Design review: an antibody Fv against a hydrogenase maturation protease from Chitinibacteraceae

Target sequence (residues cited without a prefix): MAPILFFAYGNPARGDDALGPLLADMFSAWISSQQLHTEIDVLFDFQLSPEHAYDITGRELIIFADASNTITEPCCWQIIEPCQPPTWLSHASTPAHVLWHCDTLLGNTPKLCYIISLHGYTYELGDALSASAHLALEQAHQLLQDFILCHLNQRHLKLAITAQP

Starting Fv (heavy chain H: and light chain L:, each numbered sequentially): VH: EVQLVESGGGLVQPGGSLRLSCAASGFSISSHRMHWVRQAPGKGLEWVASIFAGFGDTYYADSVKGRFTISADTSKNTAYLQMNSLRAEDTAVYYCARFRRIPGLYLNFHFAYWGQGTLVTVSS VL: DIQMTQSPSSLSASVGDRVTITCRASQSILRTLAWYQQKPGKAPKLLIYSADTLESGVPSRFSGSRSGTDFTLTISSLQPEDFATYYCQQKAYNTVTFGQGTKVEIK

All structures and binding outcomes here were computed, and none was measured.

Variant 1. L:T95V changed a CDR-L3 threonine that had no steady contact with the target. Its predicted effect on binding was strongly favorable, and the variant became the template, the design on which further changes were made. The valine made no steady contact either, but H:Tyr59 now lay against His91 and hydrogen-bonded to it, and H:Leu105 formed a backbone hydrogen bond with Val42, while H:Tyr106 left Val42 and Leu43. Replacing a hydroxyl with a methyl may have helped indirectly, by settling the neighboring loops.

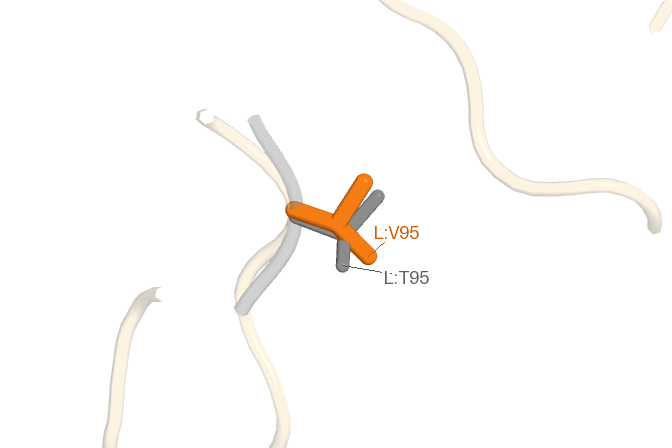
L:T95V is shown with the old side chain gray and the new one orange; target residues, blue in the close-ups, are too distant to appear here. Here and below, any dashes link polar atoms that lie close in one sampled model; a bond that most other predictions lack is treated as absent in the text.

Variant 2. H:F109H and L:A92S changed a CDR-H3 ring that covered Phe44, Asp45 and Phe46, and a CDR-L3 alanine against Phe46. With both, the complex was predicted to be much less stable, and the template stayed. H:His109 hydrogen-bonded to Asp45 but lost the ring's packing, while L:Ser92 still met Phe46. Both changes put polar groups by an aromatic patch, a likely cost that could not be assigned to either alone.

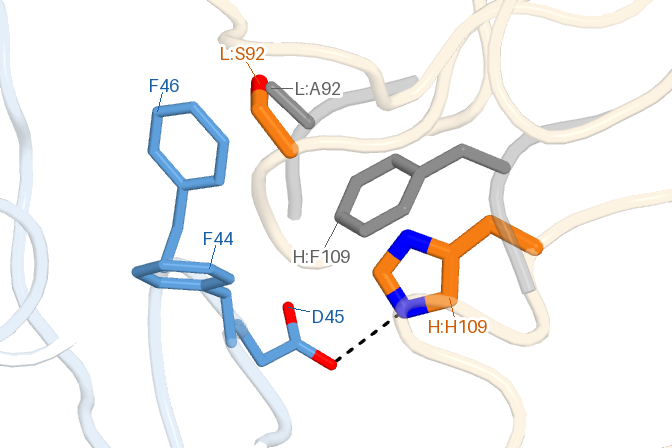
H:F109H and L:A92S are shown with Phe44, Asp45 and Phe46.

Variant 3. L:L30V and L:K91R replaced a CDR-L1 leucine touching Pro12 and a CDR-L3 lysine salt-bridged to Asp45. The pair was expected to weaken the complex and was dropped. The valine touched Pro12 and Phe44, and the arginine kept the bridge, so the local contacts did not explain the result. Elsewhere, H:Leu105 lost its backbone bond to Val42.

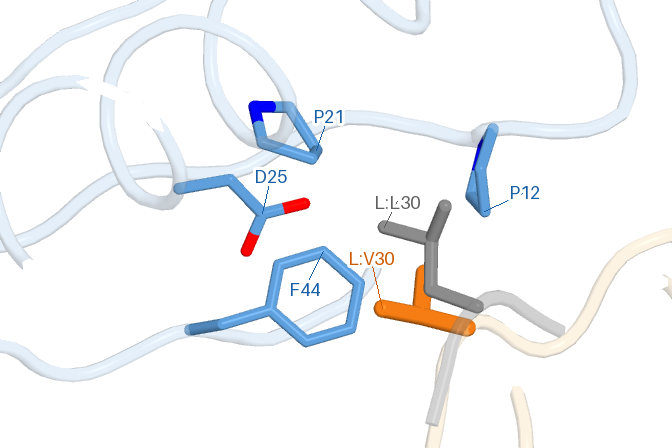
L:L30V is shown with Pro12, Pro21, Asp25 and Phe44.

Variant 4. H:F55Y and H:Y59A both fell in CDR-H2, where H:Phe55 nestled among the helical residues Pro50, Glu51, Tyr54, His101 and Leu105, and H:Tyr59 held His91. The variant showed far poorer predicted binding and was set aside. H:Tyr55 retained only Pro50 and His101, and the alanine made no steady contact. The added hydroxyl may have fitted poorly in a largely nonpolar site, though losing the hold on His91 could have mattered as much.

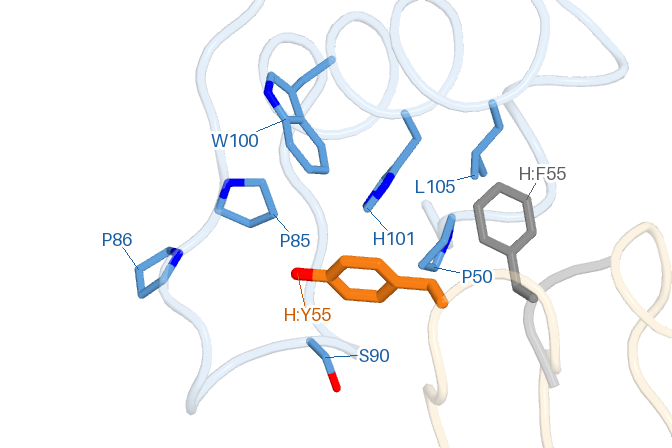
H:F55Y is shown with target residues including Pro50, Trp100, His101 and Leu105.

Variant 5. L:A92S and L:Y93L altered the alanine against Phe46 and a tyrosine that hydrogen-bonded to Asn11 and lay along Asn11, Phe46 and Gln47. The computed effect was unfavorable, so neither was kept. The serine stayed on Phe46, the leucine reached only Gln47, and L:Ile29 came off Phe46. Either the lost contacts or the serine's polarity could have been responsible.

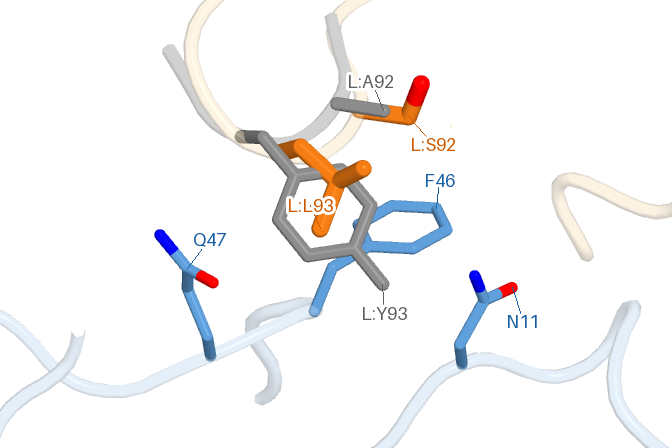
L:Y93L and L:A92S are shown with Asn11, Phe46 and Gln47.

Variant 6. H:D57Y removed a CDR-H2 aspartate that hydrogen-bonded to His91 but sat near the like charge of Glu51. The modelled complex was less stable, and the template stood. The tyrosine rested on Pro50 and Ser90, but neither it nor H:Tyr59 hydrogen-bonded to His91. Those bonds were probably worth more than relief from the charge repulsion.

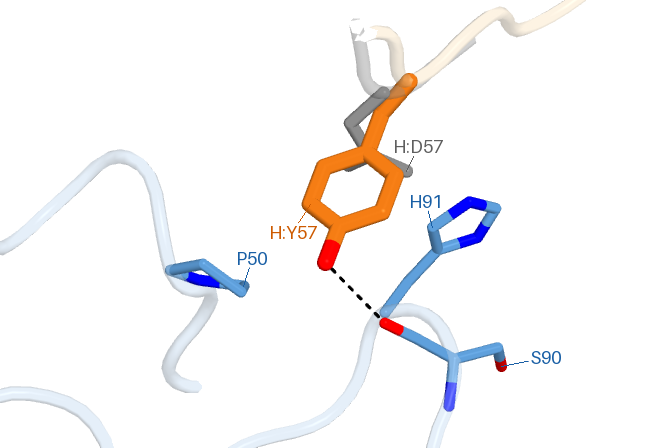
H:D57Y is shown with Pro50, Ser90 and His91.

Variant 7. L:A92K, made alone, replaced the small alanine against Phe46. It was expected to weaken the complex greatly and was not kept. The lysine still touched Phe46, so no lost contact explained the drop. This spot probably suited a small nonpolar side chain, consistent with the poorer predictions for both variants carrying serine there.

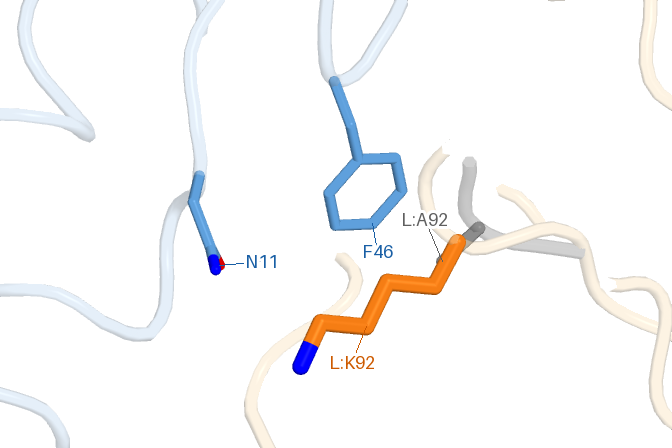
L:A92K is shown with Asn11 and Phe46.

Variant 8. H:H32Y and H:L107G changed a CDR-H1 histidine with no steady target contact and a CDR-H3 leucine resting on Leu43. The variant showed better predicted binding and became the template. Neither new residue made a steady contact. However, H:Phe52 and H:Asp57 gained contact with Pro50 and L:Asn94 hydrogen-bonded to Ser49, while H:Tyr106 lost its bond to Asp25. Glycine may have freed the loop, or tyrosine may have supported the binder's own fold; the two were not separated.

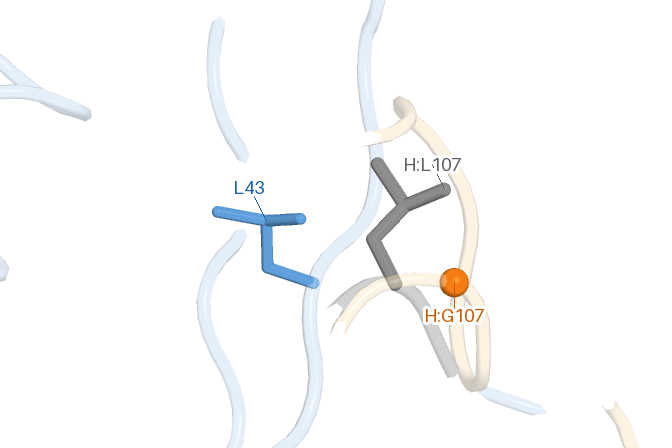
H:L107G is shown with Leu43.

Variant 9. L:I29R replaced a CDR-L1 isoleucine that leaned on Phe46. The prediction was strongly unfavorable, and the change was discarded. The arginine had no steady target contact, L:Leu30 took up contact with Phe46, and the heavy-chain contacts shifted. This position commonly anchors CDR-L1 in the domain's core, so a charged residue probably disturbed the loop as well as removing a hydrophobic contact.

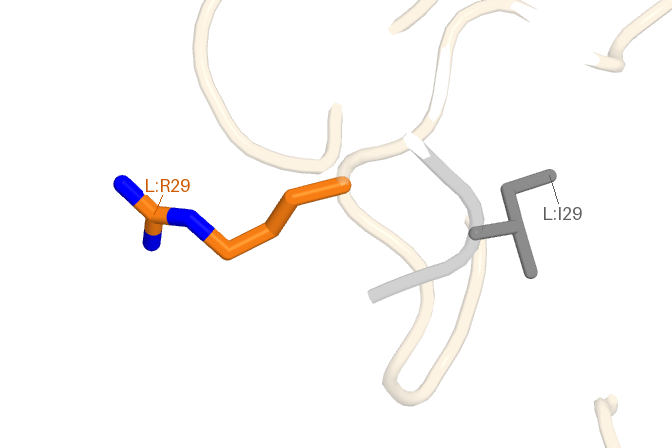
L:I29R is shown with the old binder laid onto the new pose and no target residue near enough to draw.

Variant 10. H:S31T and L:T32A changed a CDR-H1 serine against Tyr54 and a CDR-L1 threonine against Phe44. The complex was predicted to be about as stable as before, and the template was retained. H:Thr31 kept the Tyr54 contact, while L:Ala32 lost Phe44. Unless the effects cancelled, that contact contributed little.

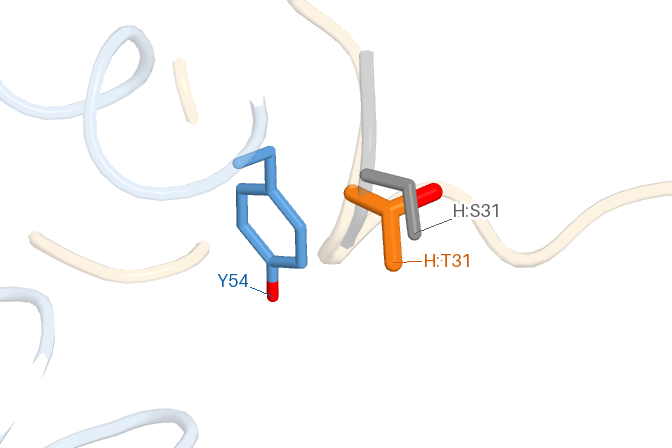
H:S31T is shown with Tyr54.

Variant 11. H:R101K and H:L105K both lay in CDR-H3. The arginine formed a salt bridge with Asp55, and the leucine touched Ala24, Asp25 and Val42 while pairing its backbone with Val42. The changes were expected to weaken the complex and were dropped. H:Lys101 only grazed Tyr54 and Asp55, and H:Lys105 only brushed Val42. Lysine seemed unable to supply arginine's reach and broad charged head, or leucine's nonpolar fit, though either failure might have dominated.

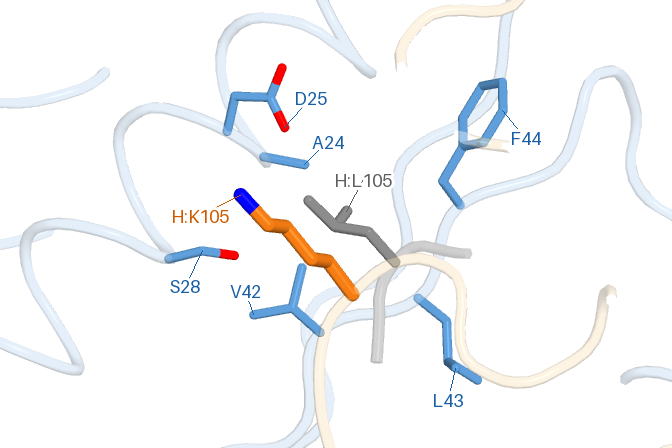
H:L105K is shown with Ala24, Asp25, Ser28, Val42, Leu43 and Phe44.

Variant 12. H:G54S and H:I102K changed a CDR-H2 glycine that skimmed the target's Leu105 and a CDR-H3 isoleucine that skimmed Leu43. Predicted binding was better, and the variant became the template. H:Ser54 sat against the target's Tyr54 and hydrogen-bonded to it, while H:Lys102 remained peripheral. H:Phe55 regained Glu51 and Tyr54, and L:Asn94 switched its bond from Ser49 to Glu51. The serine's new bond was a plausible cause, but it was not tested alone.

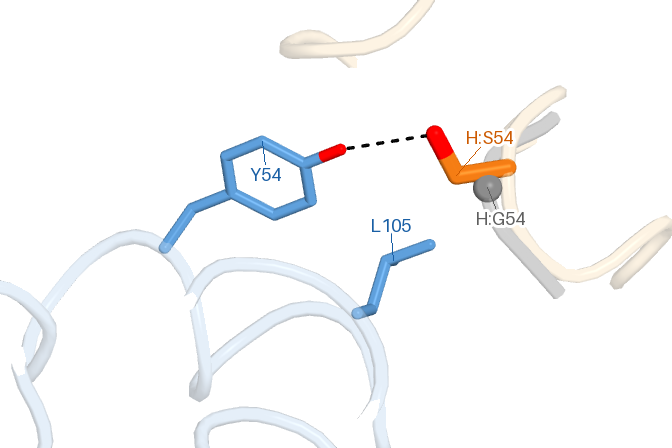
H:G54S is shown with the target's Tyr54 and Leu105.

Variant 13. H:T58H and L:S28L replaced a CDR-H2 threonine only just reaching His91 and a CDR-L1 serine against Pro12 and Ala13. The computed effect was neutral, and neither was carried forward. The histidine stayed marginal, and the leucine touched only Ala13. Both positions probably lay at the rim, where extra bulk bought little.

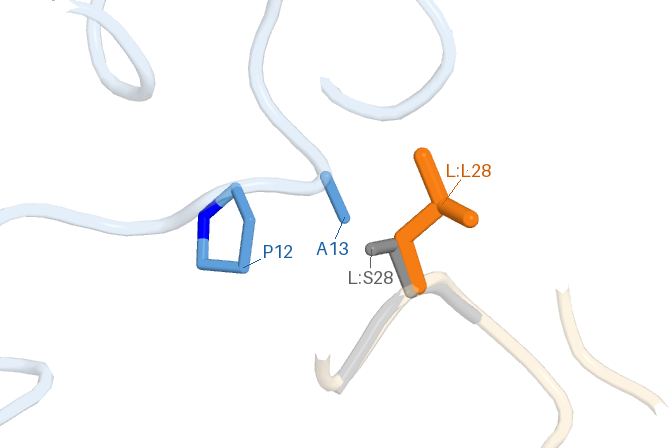
L:S28L is shown with Pro12 and Ala13.

Variant 14. H:S30Q and H:F109L changed a CDR-H1 serine whose backbone hydrogen-bonded to Tyr54 and the ring spanning Phe44 to Phe46. The complex was predicted to be less stable, so the template stayed. The glutamine kept the backbone bond, but the leucine reached only Phe44, and H:Leu105 lost a backbone bond to Phe44. As with histidine, the smaller footprint suggested a need for phenylalanine's broad nonpolar face, although neither replacement was made alone.

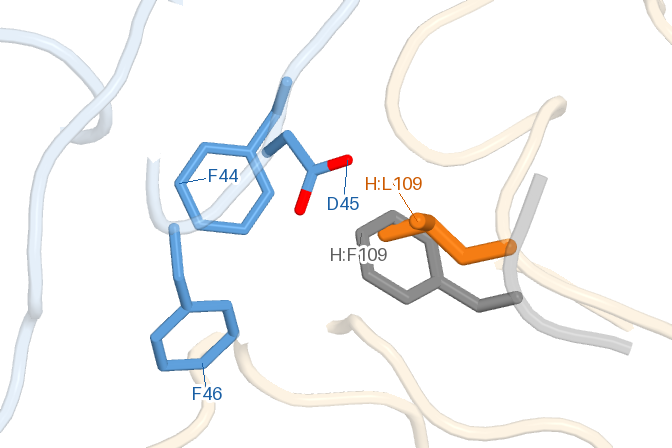
H:F109L is shown with Phe44, Asp45 and Phe46.

Variant 15. L:L30I replaced a leucine that touched Pro12, Pro21 and Phe44. It was expected to leave the complex essentially unchanged and was not adopted. The isoleucine kept Pro12 and Phe44, suggesting that Pro21 was a dispensable contact.

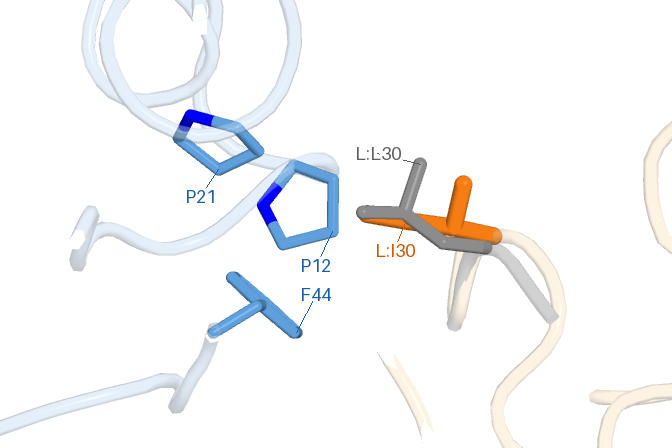
L:L30I is shown with Pro12, Pro21 and Phe44.

Variant 16. H:P103F replaced a CDR-H3 proline in faint contact with Asp41. The variant showed about the same predicted binding, and the template remained. The ring spread across Met1, Asp41, Leu43 and Arg59, while H:Leu105 traded packing against Val42 for Phe44. Added contact on this partly charged surface may have been worth little, or was offset by losing proline's rigidity.

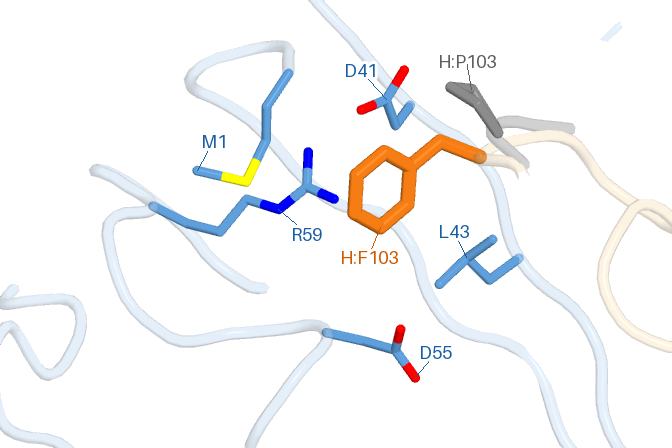
H:P103F is shown with Met1, Asp41, Leu43, Asp55 and Arg59.

Variant 17. L:S28E and L:Y93E replaced the serine against Pro12 and Ala13 and the tyrosine on Asn11, Phe46 and Gln47. The predicted effect was neutral, and the template was kept. L:Glu28 preserved the serine's contacts, while L:Glu93 reached only Gln47. Leucine had given up the same contacts in variant 5, so the tyrosine may have been less important than it looked, and L:A92S may have caused that earlier decline.

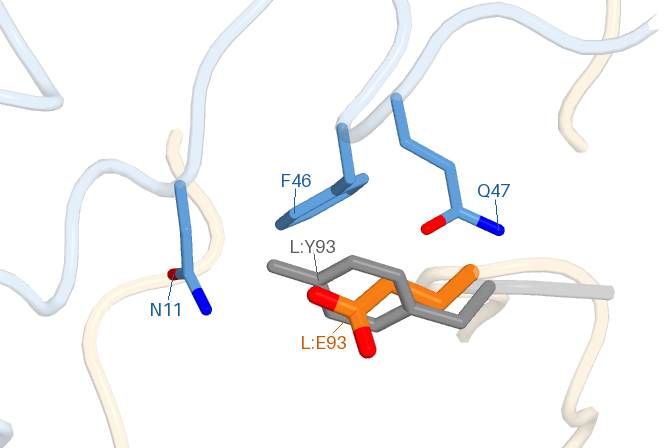
L:Y93E is shown with Asn11, Phe46 and Gln47.

The best design was variant 12, carrying L:T95V, H:H32Y, H:L107G, H:G54S and H:I102K. It was predicted to bind far better than the starting Fv, with a confidently modelled interface.

Final Fv: VH: EVQLVESGGGLVQPGGSLRLSCAASGFSISSYRMHWVRQAPGKGLEWVASIFASFGDTYYADSVKGRFTISADTSKNTAYLQMNSLRAEDTAVYYCARFRRKPGLYGNFHFAYWGQGTLVTVSS VL: DIQMTQSPSSLSASVGDRVTITCRASQSILRTLAWYQQKPGKAPKLLIYSADTLESGVPSRFSGSRSGTDFTLTISSLQPEDFATYYCQQKAYNVVTFGQGTKVEIK

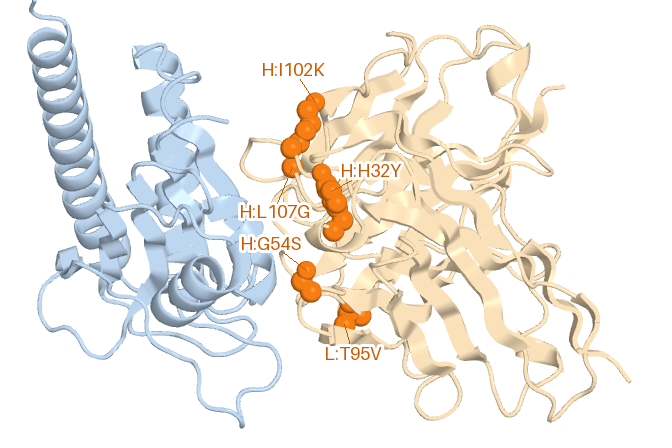
The whole final complex is shown with the target pale blue, the binder pale orange and the side chains that differ from the start as orange spheres.

The predictions favored nonpolar cover for the target's Val42 to Phe46 stretch: phenylalanine at H:109, a small alanine at L:92, isoleucine at L:29, and leucine at H:105 with its backbone paired to Val42 and Phe44. Leucine or isoleucine served at L:30. Around the Pro50 to Asp55 helix, they favored phenylalanine at H:55, a small hydrogen-bonding serine at H:54 and arginine at H:101 facing Asp55, while H:Phe52 and the bridge from H:Arg33 to Glu51 were retained untested. His91 appeared to want hydrogen bonds from H:Asp57 and H:Tyr59. Several of these preferences rested on paired changes and remained inferences.

The predictions disfavored charge at L:29 or L:92, a bulky ring at H:57, and variants that shrank the footprint of H:55, H:105 or H:109. Larger side chains at L:28, H:58 and H:103 brought no computed gain. The clearest predicted improvement came from valine at L:95, which made no steady target contact, so positions supporting the loops deserved as much attention as those touching the target.